# Side-chain substitutions in a minibinder against a pterin pyrophosphokinase

A tryptophan on a β-strand is the most distinctive residue of the site examined here, on 2-amino-4-hydroxy-6-hydroxymethyldihydropteridine pyrophosphokinase from Rhodospirillaceae. The binder is a 65-residue protein with two helices joined by a loop. All complexes are computed models, and every binding outcome is a prediction drawn from them rather than a measurement.

Target sequence: MIFRTVHLGLGTNLGDRAANLSAALGALAGIVTLGDQSSVWETAPMHVLDQPAFLNMAVAATTDLEPLELLTRIKAIETRLGRVASVRFGPRLIDIDILALGEETIESEILTLPHPRLCERRFVLAPLAEIALGLVVSGRTVAALLTRLPAEGDTARCVGTLDSLAPNLADAL

Starting binder sequence: SEELQRQLEREIEERRQKLIALFERVYPEEMDPNDPEEVKRLADVFEMIFEAQVQSLREKYARLQ

A model of the two together, with the target as the first chain:
Amino acid sequence: MIFRTVHLGLGTNLGDRAANLSAALGALAGIVTLGDQSSVWETAPMHVLDQPAFLNMAVAATTDLEPLELLTRIKAIETRLGRVASVRFGPRLIDIDILALGEETIESEILTLPHPRLCERRFVLAPLAEIALGLVVSGRTVAALLTRLPAEGDTARCVGTLDSLAPNLADAL
Amino acid sequence: SEELQRQLEREIEERRQKLIALFERVYPEEMDPNDPEEVKRLADVFEMIFEAQVQSLREKYARLQ
Repeated sequence: MIFRTVHLGLGTNLGDRAANLSAALGALAGIVTLGDQSSVWETAPMHVLDQPAFLNMAVAATTDLEPLELLTRIKAIETRLGRVASVRFGPRLIDIDILALGEETIESEILTLPHPRLCERRFVLAPLAEIALGLVVSGRTVAALLTRLPAEGDTARCVGTLDSLAPNLADAL
Repeated sequence: SEELQRQLEREIEERRQKLIALFERVYPEEMDPNDPEEVKRLADVFEMIFEAQVQSLREKYARLQ
């Protein structure tokens, strides 16, 4: 078995958004060993007022799963957590994206690592910087990528830790 | 309590120093340290990350008392 660090992005903009993130982390714990978790960040869509704001976070984990098997299991989690209210084009409750897996470079029809589009977006880079500032993606650190983002575009604001937004009620008893 | 407040302040300062050291280690070769705009953008990223970490610490300590 070869264990590698994986960095995952989580996003949700529908339903109880903090609960969706908690459910996703709970499901991920069944397939990877969770490590550092970022705070929760909210993005406000600048040009589309009808869309709900996203909550995003980044998570580091350890896995021995091969890249395509990891992707398959993640897609199963998304389907399971998102089945409750979907019609054919209905909104998804949770997105779970593989941002980087160790030093893997993969280009295939169903998986490209490091993720080619999300690692250039503020809603990914801000939470990722909180837990992996020095991670190198496509030849640049997360710090450099975040620093070089255009001043205009999507915003990201830290809204607190997941524990503060979705406290564990069982511990309160 | 005053003890928890002092402990929080120590942890904030420890986090600041750790973050400074991390930024110094990951400072990109492509950034010009004599370009005031690049220096400002880097400082802005530092402050954004530091503020998030401080908020997380404050939430932790608020739950203690």

Initially, the binder's second helix places M48 and A52 against the target's tryptophan, W41, with V45 and I49 on nearby target helices. The binder's first helix meets target L133, R140, T141 and A144, while its C-terminal end reaches target T161, D163 and S164. Each design is made from the running best and compared with it, beginning with the starting binder. Substitutions always refer to the binder.

## V45Y + A52V + R63Y

Predicted binding with V45Y + A52V + R63Y worsens greatly. In the starting binder, V45 rests on target L146 and T147, A52 on target W41 and C158, and R63 hydrogen-bonds to the backbone of target D163. The variant has no reliable bound arrangement. Enlarging two packed side chains may crowd the interface, but their effects cannot be separated from the loss of the arginine.

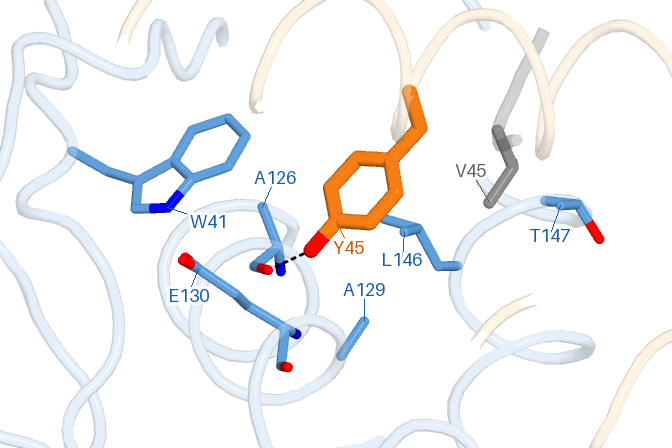
V45Y beside target W41, A126, L146 and T147, with the old side chain in gray, the new one in orange and target residues in blue. Here and below, any dashes link polar atoms that lie close in one sampled model; some don't hold up in repeat predictions, and the text doesn't count them.

## A52G

Introduced alone, A52G gives a predicted affinity that is severely compromised. The methyl group that lay against target W41 and C158 is gone, and the binder can no longer be placed with confidence. Glycine probably both leaves a gap and destabilizes the second helix.

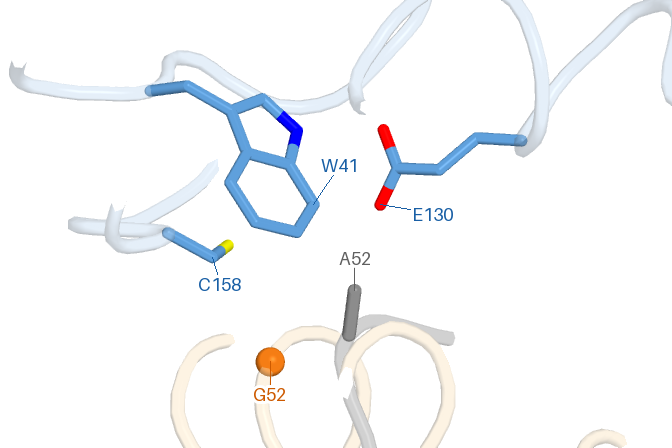
A52G with target W41, E130 and C158.

## P28N + A52G + Q53A

P28N + A52G + Q53A likely makes the binder much looser than the running best. Binder P28 had contacted target A144, and Q53 had grazed target E130. No dependable complex emerges. Since A52G is very damaging alone, the design says little about its companions, except that they do not rescue it.

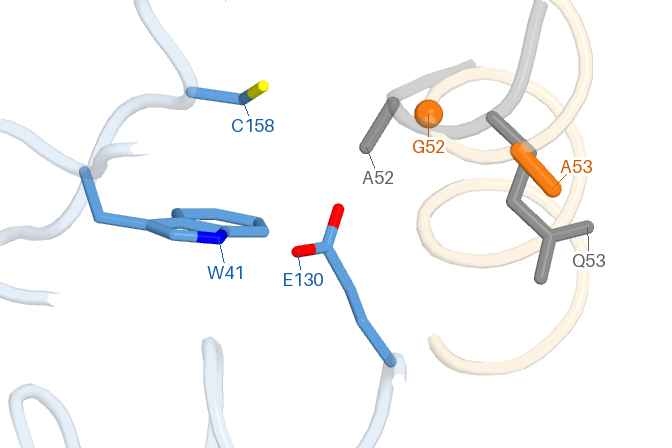
A52G and Q53A with target W41, E130 and C158.

## F23I + I49R

With F23I + I49R, the binder is expected to bind far less tightly. Binder F23 had leaned on target L133, and I49 on target A129 and E130, while the variant's placement is uncertain. Arginine might seem a natural partner for E130, but it brings a long, charged chain into a position that supplied nonpolar packing. This design alone cannot assign the loss to either substitution.

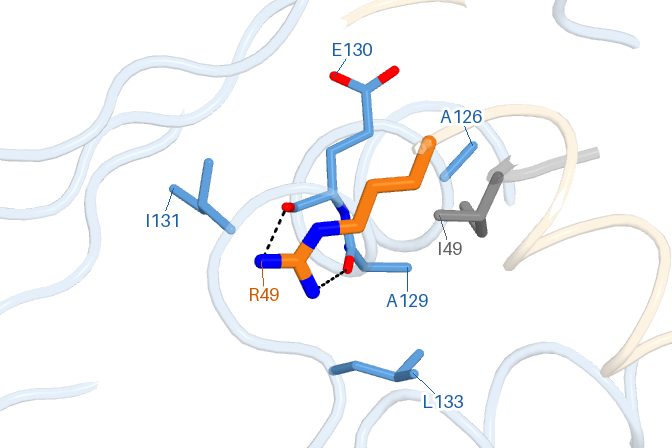
I49R with target A126, A129, E130 and L133.

## M48F + R63E

When M48F + R63E is introduced into the running best, predicted binding is weakened. Binder M48 had fitted among target W41, A126 and L146, and R63 had met target D163. The model settles on no trustworthy arrangement. A rigid ring may fit poorly where methionine could flex, and glutamate may repel the target's aspartate.

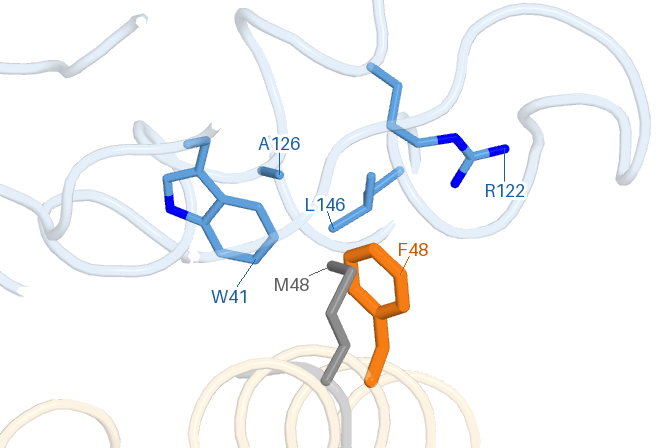
M48F with target W41, R122, A126 and L146.

## F23W + Q53M

Modelled binding with F23W + Q53M worsens, and the complex is again poorly defined. Tryptophan adds bulk where binder F23 met target L133, while methionine removes the amide beside target E130. Either could be responsible, and the starting binder remains the running best.

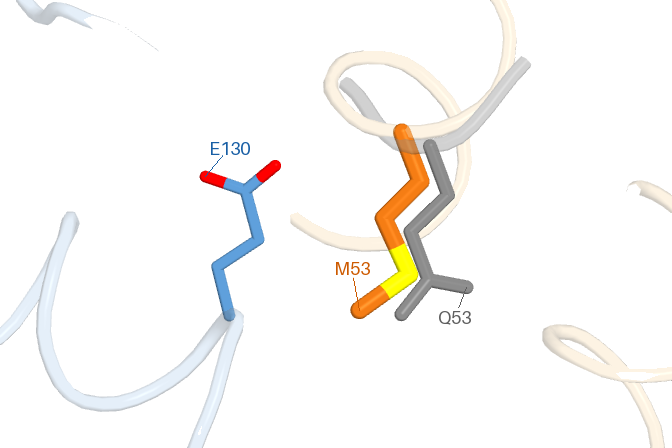
Q53M with target E130.

## M48L

Introduced into the binder, M48L gives a predicted affinity that is improved. Leucine keeps the contact with target W41 but gives up those methionine made with target A126 and L146. Farther along the helix, binder E59 gains packing against target S164. Leucine may present a less flexible surface to the tryptophan, although the contacts do not establish this. M48L is carried forward.

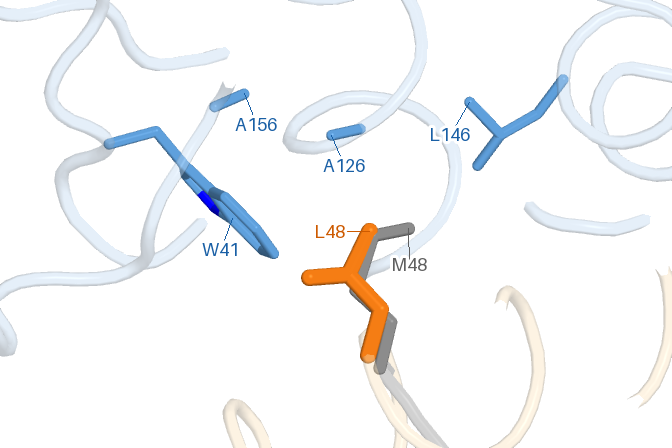
M48L with target W41, A126, L146 and A156.

## L48I + E59L

L48I + E59L likely makes the binder much looser than the running best, with no convincing docked structure. Binder E59 had lain against target G160 and S164 and hydrogen-bonded to target T161 and S164. Leucine's side chain cannot form such bonds. Isoleucine at 48 also branches closer to the backbone and may meet target W41 less well, so both substitutions are suspect.

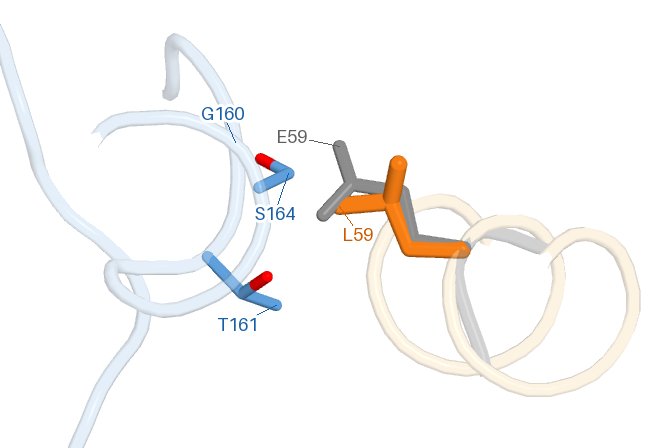
E59L with target G160, T161 and S164, the variant laid onto the earlier design's pose.

## F23I

With F23I alone, the binder is expected to bind more tightly. Phenylalanine had contacted target L133, whereas isoleucine makes no consistent contact in this model. Binder E30, however, gains packing and a backbone hydrogen bond at target T141, and binder M31 reaches target A144, while E59 loses its packing on target G160 and S164. The smaller side chain may let the end of the first helix settle closer to the target.

F23I is carried forward. The result also points to I49R as the likelier liability in the earlier pair, although position 48 has changed since then.

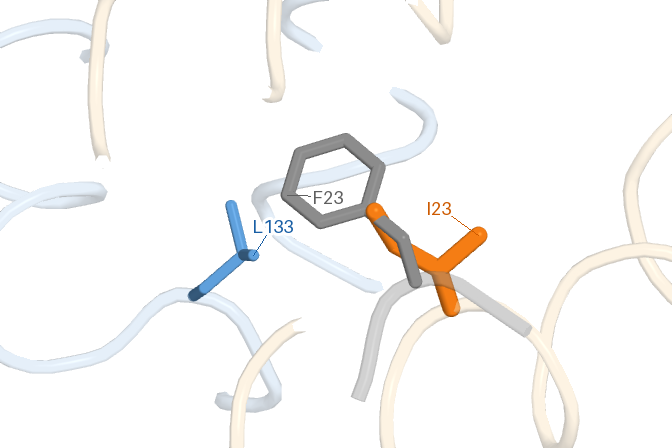
F23I with target L133.

## E30G + Q53M

When E30G + Q53M is introduced into the running best, predicted binding is sharply weakened. Binder E30 had hydrogen-bonded to target T141, packed against T141 and A144, and bonded through its own backbone to target R148. Glycine retains none of this. Methionine at 53 merely brushes target E130, whose backbone the glutamine had hydrogen-bonded.

Binder M31 also loses target A144 and T147, and binder E38 loses its salt bridge with target R148. These neighboring losses suggest that E30 secures the loop region, but Q53M may share the cost.

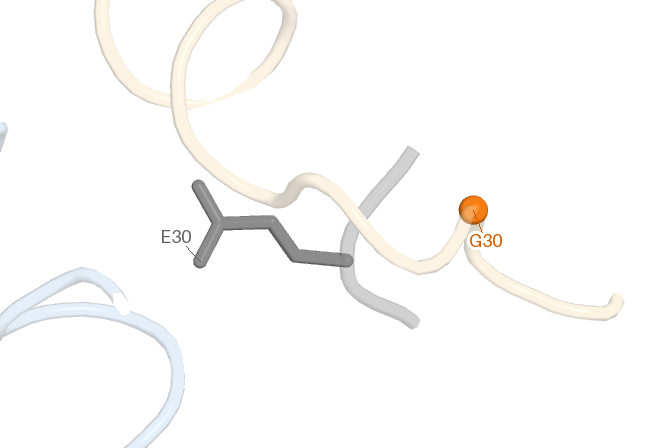
E30G, with the old binder laid onto the new pose and no target residue close enough to be drawn.

## M31I + S56A

Predicted binding with M31I + S56A improves. In the binder's loop, isoleucine keeps methionine's contact with target T147 but not with A144. Alanine at 56, like serine, only skims target S39, E130 and T161. The contacts do not explain the gain, which could reflect a firmer loop or alanine's preference for helices. Both substitutions are retained.

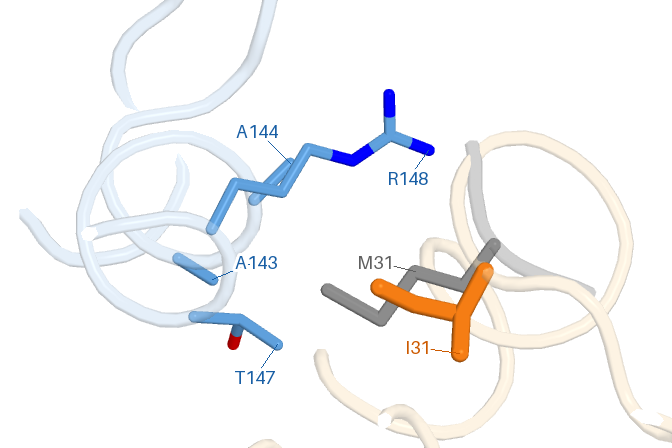
M31I with target A143, A144, T147 and R148.

## I23F

Introduced into the binder, I23F gives a predicted affinity that is badly compromised. The restored ring regains target L133, but binder E30 loses its hydrogen bonds and packing at target T141. This mirrors F23I and strengthens the inference that bulk at 23 interferes with a more valuable contact farther along the helix. The earlier design containing F23W is consistent with that reading.

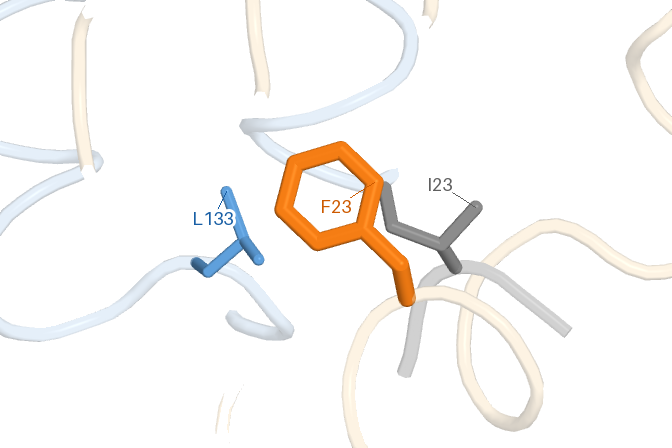
I23F with target L133.

## R25K + L48M

R25K + L48M likely leaves the binder neither tighter nor looser than the running best. Lysine loses the arginine's faint contact with target G134, and methionine contacts target W41 as leucine did. Leucine's earlier advantage may therefore depend on the surrounding sequence, or be masked by R25K. Neither substitution is kept.

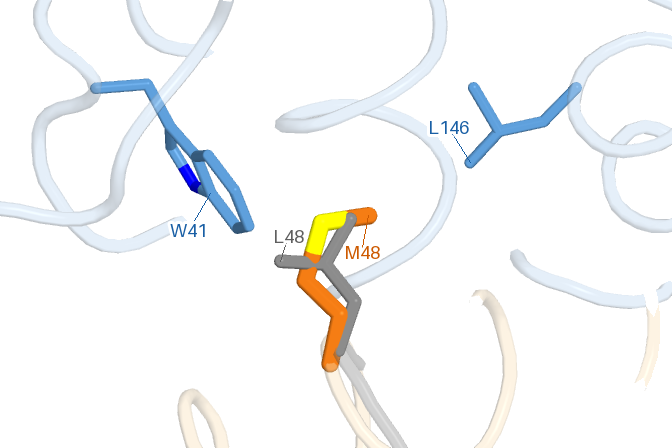
L48M with target W41 and L146.

## P28A + K40Q + V54A

With P28A + K40Q + V54A, the binder is expected to bind more tightly. In the running best and the variant alike, none of these positions maintains a target contact, but binder V26 gains one with target A144. The effect is presumably indirect, perhaps because alanine suits a helix better than proline or valine does. No single substitution can be credited, and all are carried forward.

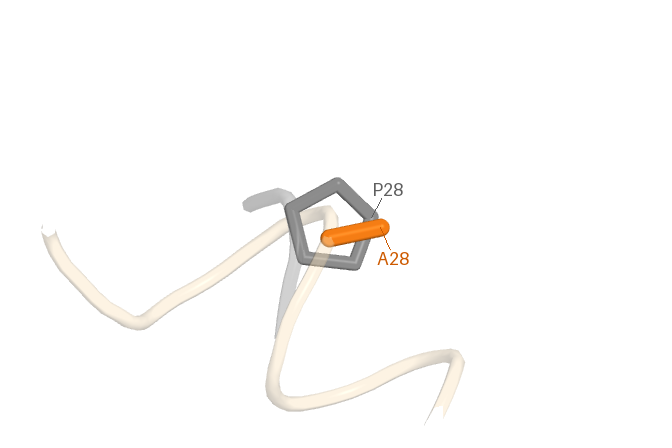
P28A, with no target residue close enough to be drawn.

## V26F + R41N + R63L

When V26F + R41N + R63L is introduced into the running best, predicted binding is greatly weakened and the binder shifts on the target. Binder V26 had rested on target A143 and A144, whereas phenylalanine lies against target A132, L133 and G134. Binder R41 had hydrogen-bonded to the backbone of target T147; asparagine bonds to T147 and packs on A143 and A144. Leucine at 63 abandons the salt bridge with target D163.

Binder L22 also loses target G134, and E30 loses target A144 and the bond to the T141 backbone. The new contacts evidently do not compensate, though the cause of the shift is not isolated.

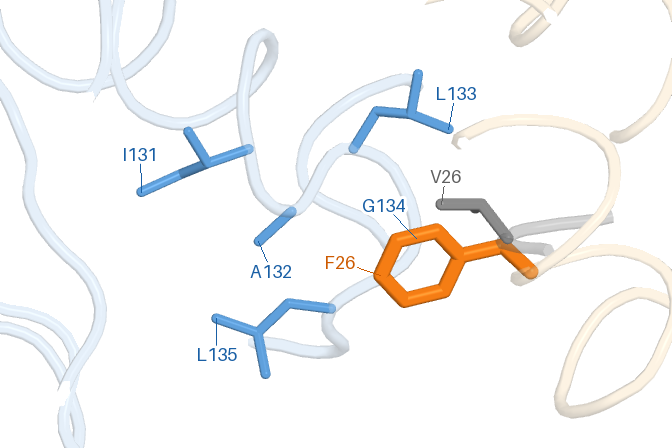
V26F with target A132, L133 and G134, the old binder laid onto the new pose.

## K18E + E24D + A43R

Predicted binding with K18E + E24D + A43R holds. None of these binder positions engages the target consistently before or after substitution, which probably explains why the altered charges matter so little. The running best is unchanged.

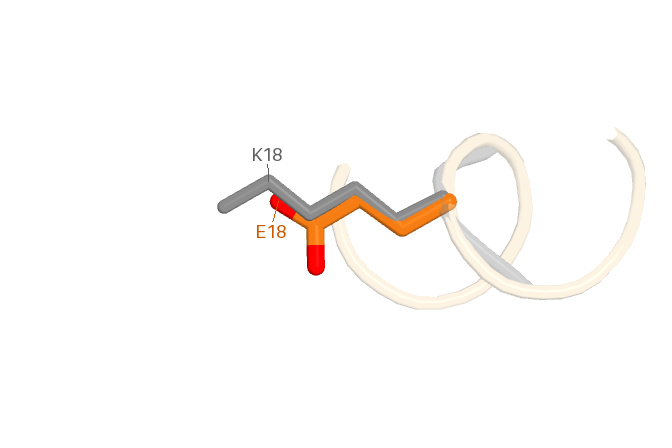
K18E, with no target residue close enough to be drawn.

## P36E

Introduced into the binder, P36E gives a predicted affinity that is conserved. Neither proline nor glutamate has a lasting target contact from this position early in the second helix. The substitution is not adopted.

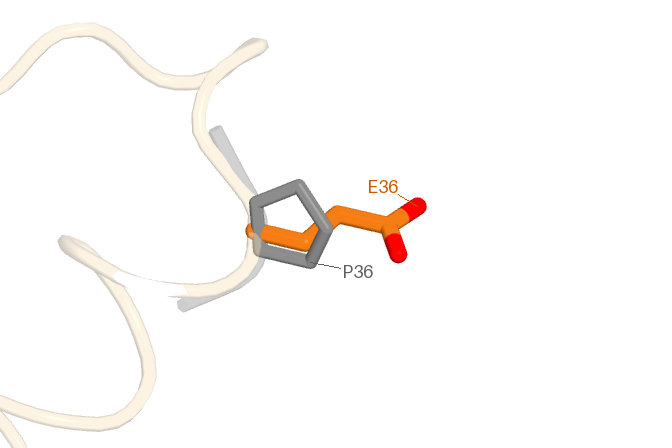
P36E, with no target residue close enough to be drawn.

## E24D

E24D alone likely makes the binder neither tighter nor looser. Both acidic side chains stay clear of the target, and binder L22 loses its contact with target G134 at no evident cost. The running best stands.

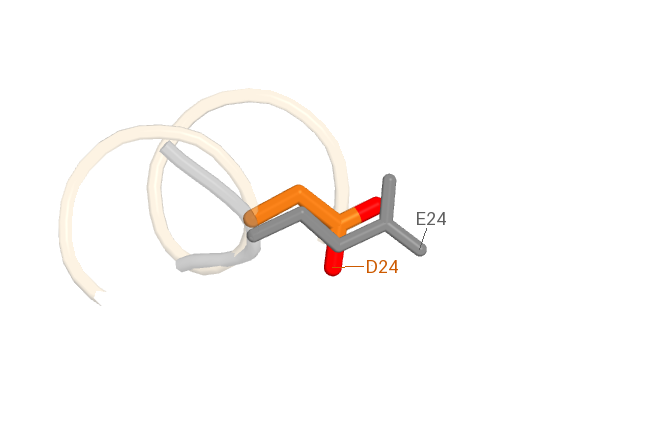
E24D, with no target residue close enough to be drawn.

## The best design and what the target favors

The best design overall carries F23I + P28A + M31I + K40Q + M48L + V54A + S56A. It is predicted to bind far better than the starting binder, through a confidently modelled interface.

Final binder sequence: SEELQRQLEREIEERRQKLIALIERVYAEEIDPNDPEEVQRLADVFELIFEAQAQALREKYARLQ

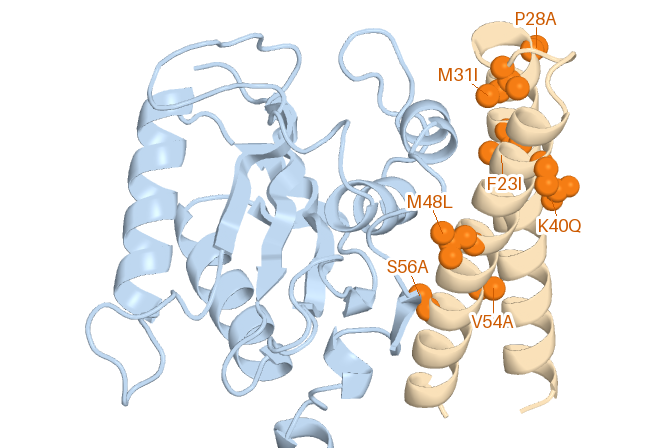
The whole final complex, with the target pale blue, the binder pale orange and side chains that differ from the start as orange spheres.

The predictions favor a compact nonpolar surface around target W41, supplied by binder L48, I49 and A52, with V45 covering target L146 and T147. Position 52 favors alanine over glycine, and position 48 suits leucine, with methionine apparently tolerated. On the first helix, binder L19, L22 and I23 gather around target L133 in the final model, and V26 meets target A143 and A144. Isoleucine is clearly preferred to phenylalanine at 23, even though the ring contacts the target.

Polar side chains appear to secure this surface. Binder E30 bonds to target T141, E38 pairs with target R148, and R41 and Q53 reach the backbones of target T147 and E130, respectively. Near the C-terminus, binder E59 bonds to target T161 and S164, and R63 pairs with target D163.

The firmest predicted liabilities are glycine at 52 and phenylalanine at 23. Evidence from combined substitutions also argues against extra bulk at 26, 45 and 52, phenylalanine or isoleucine at 48, arginine at 49, and replacing the polar side chains at 30, 41, 53, 59 and 63. Binder positions 18, 24, 36 and 43, which make no sustained target contact, are predicted to tolerate the changes tried.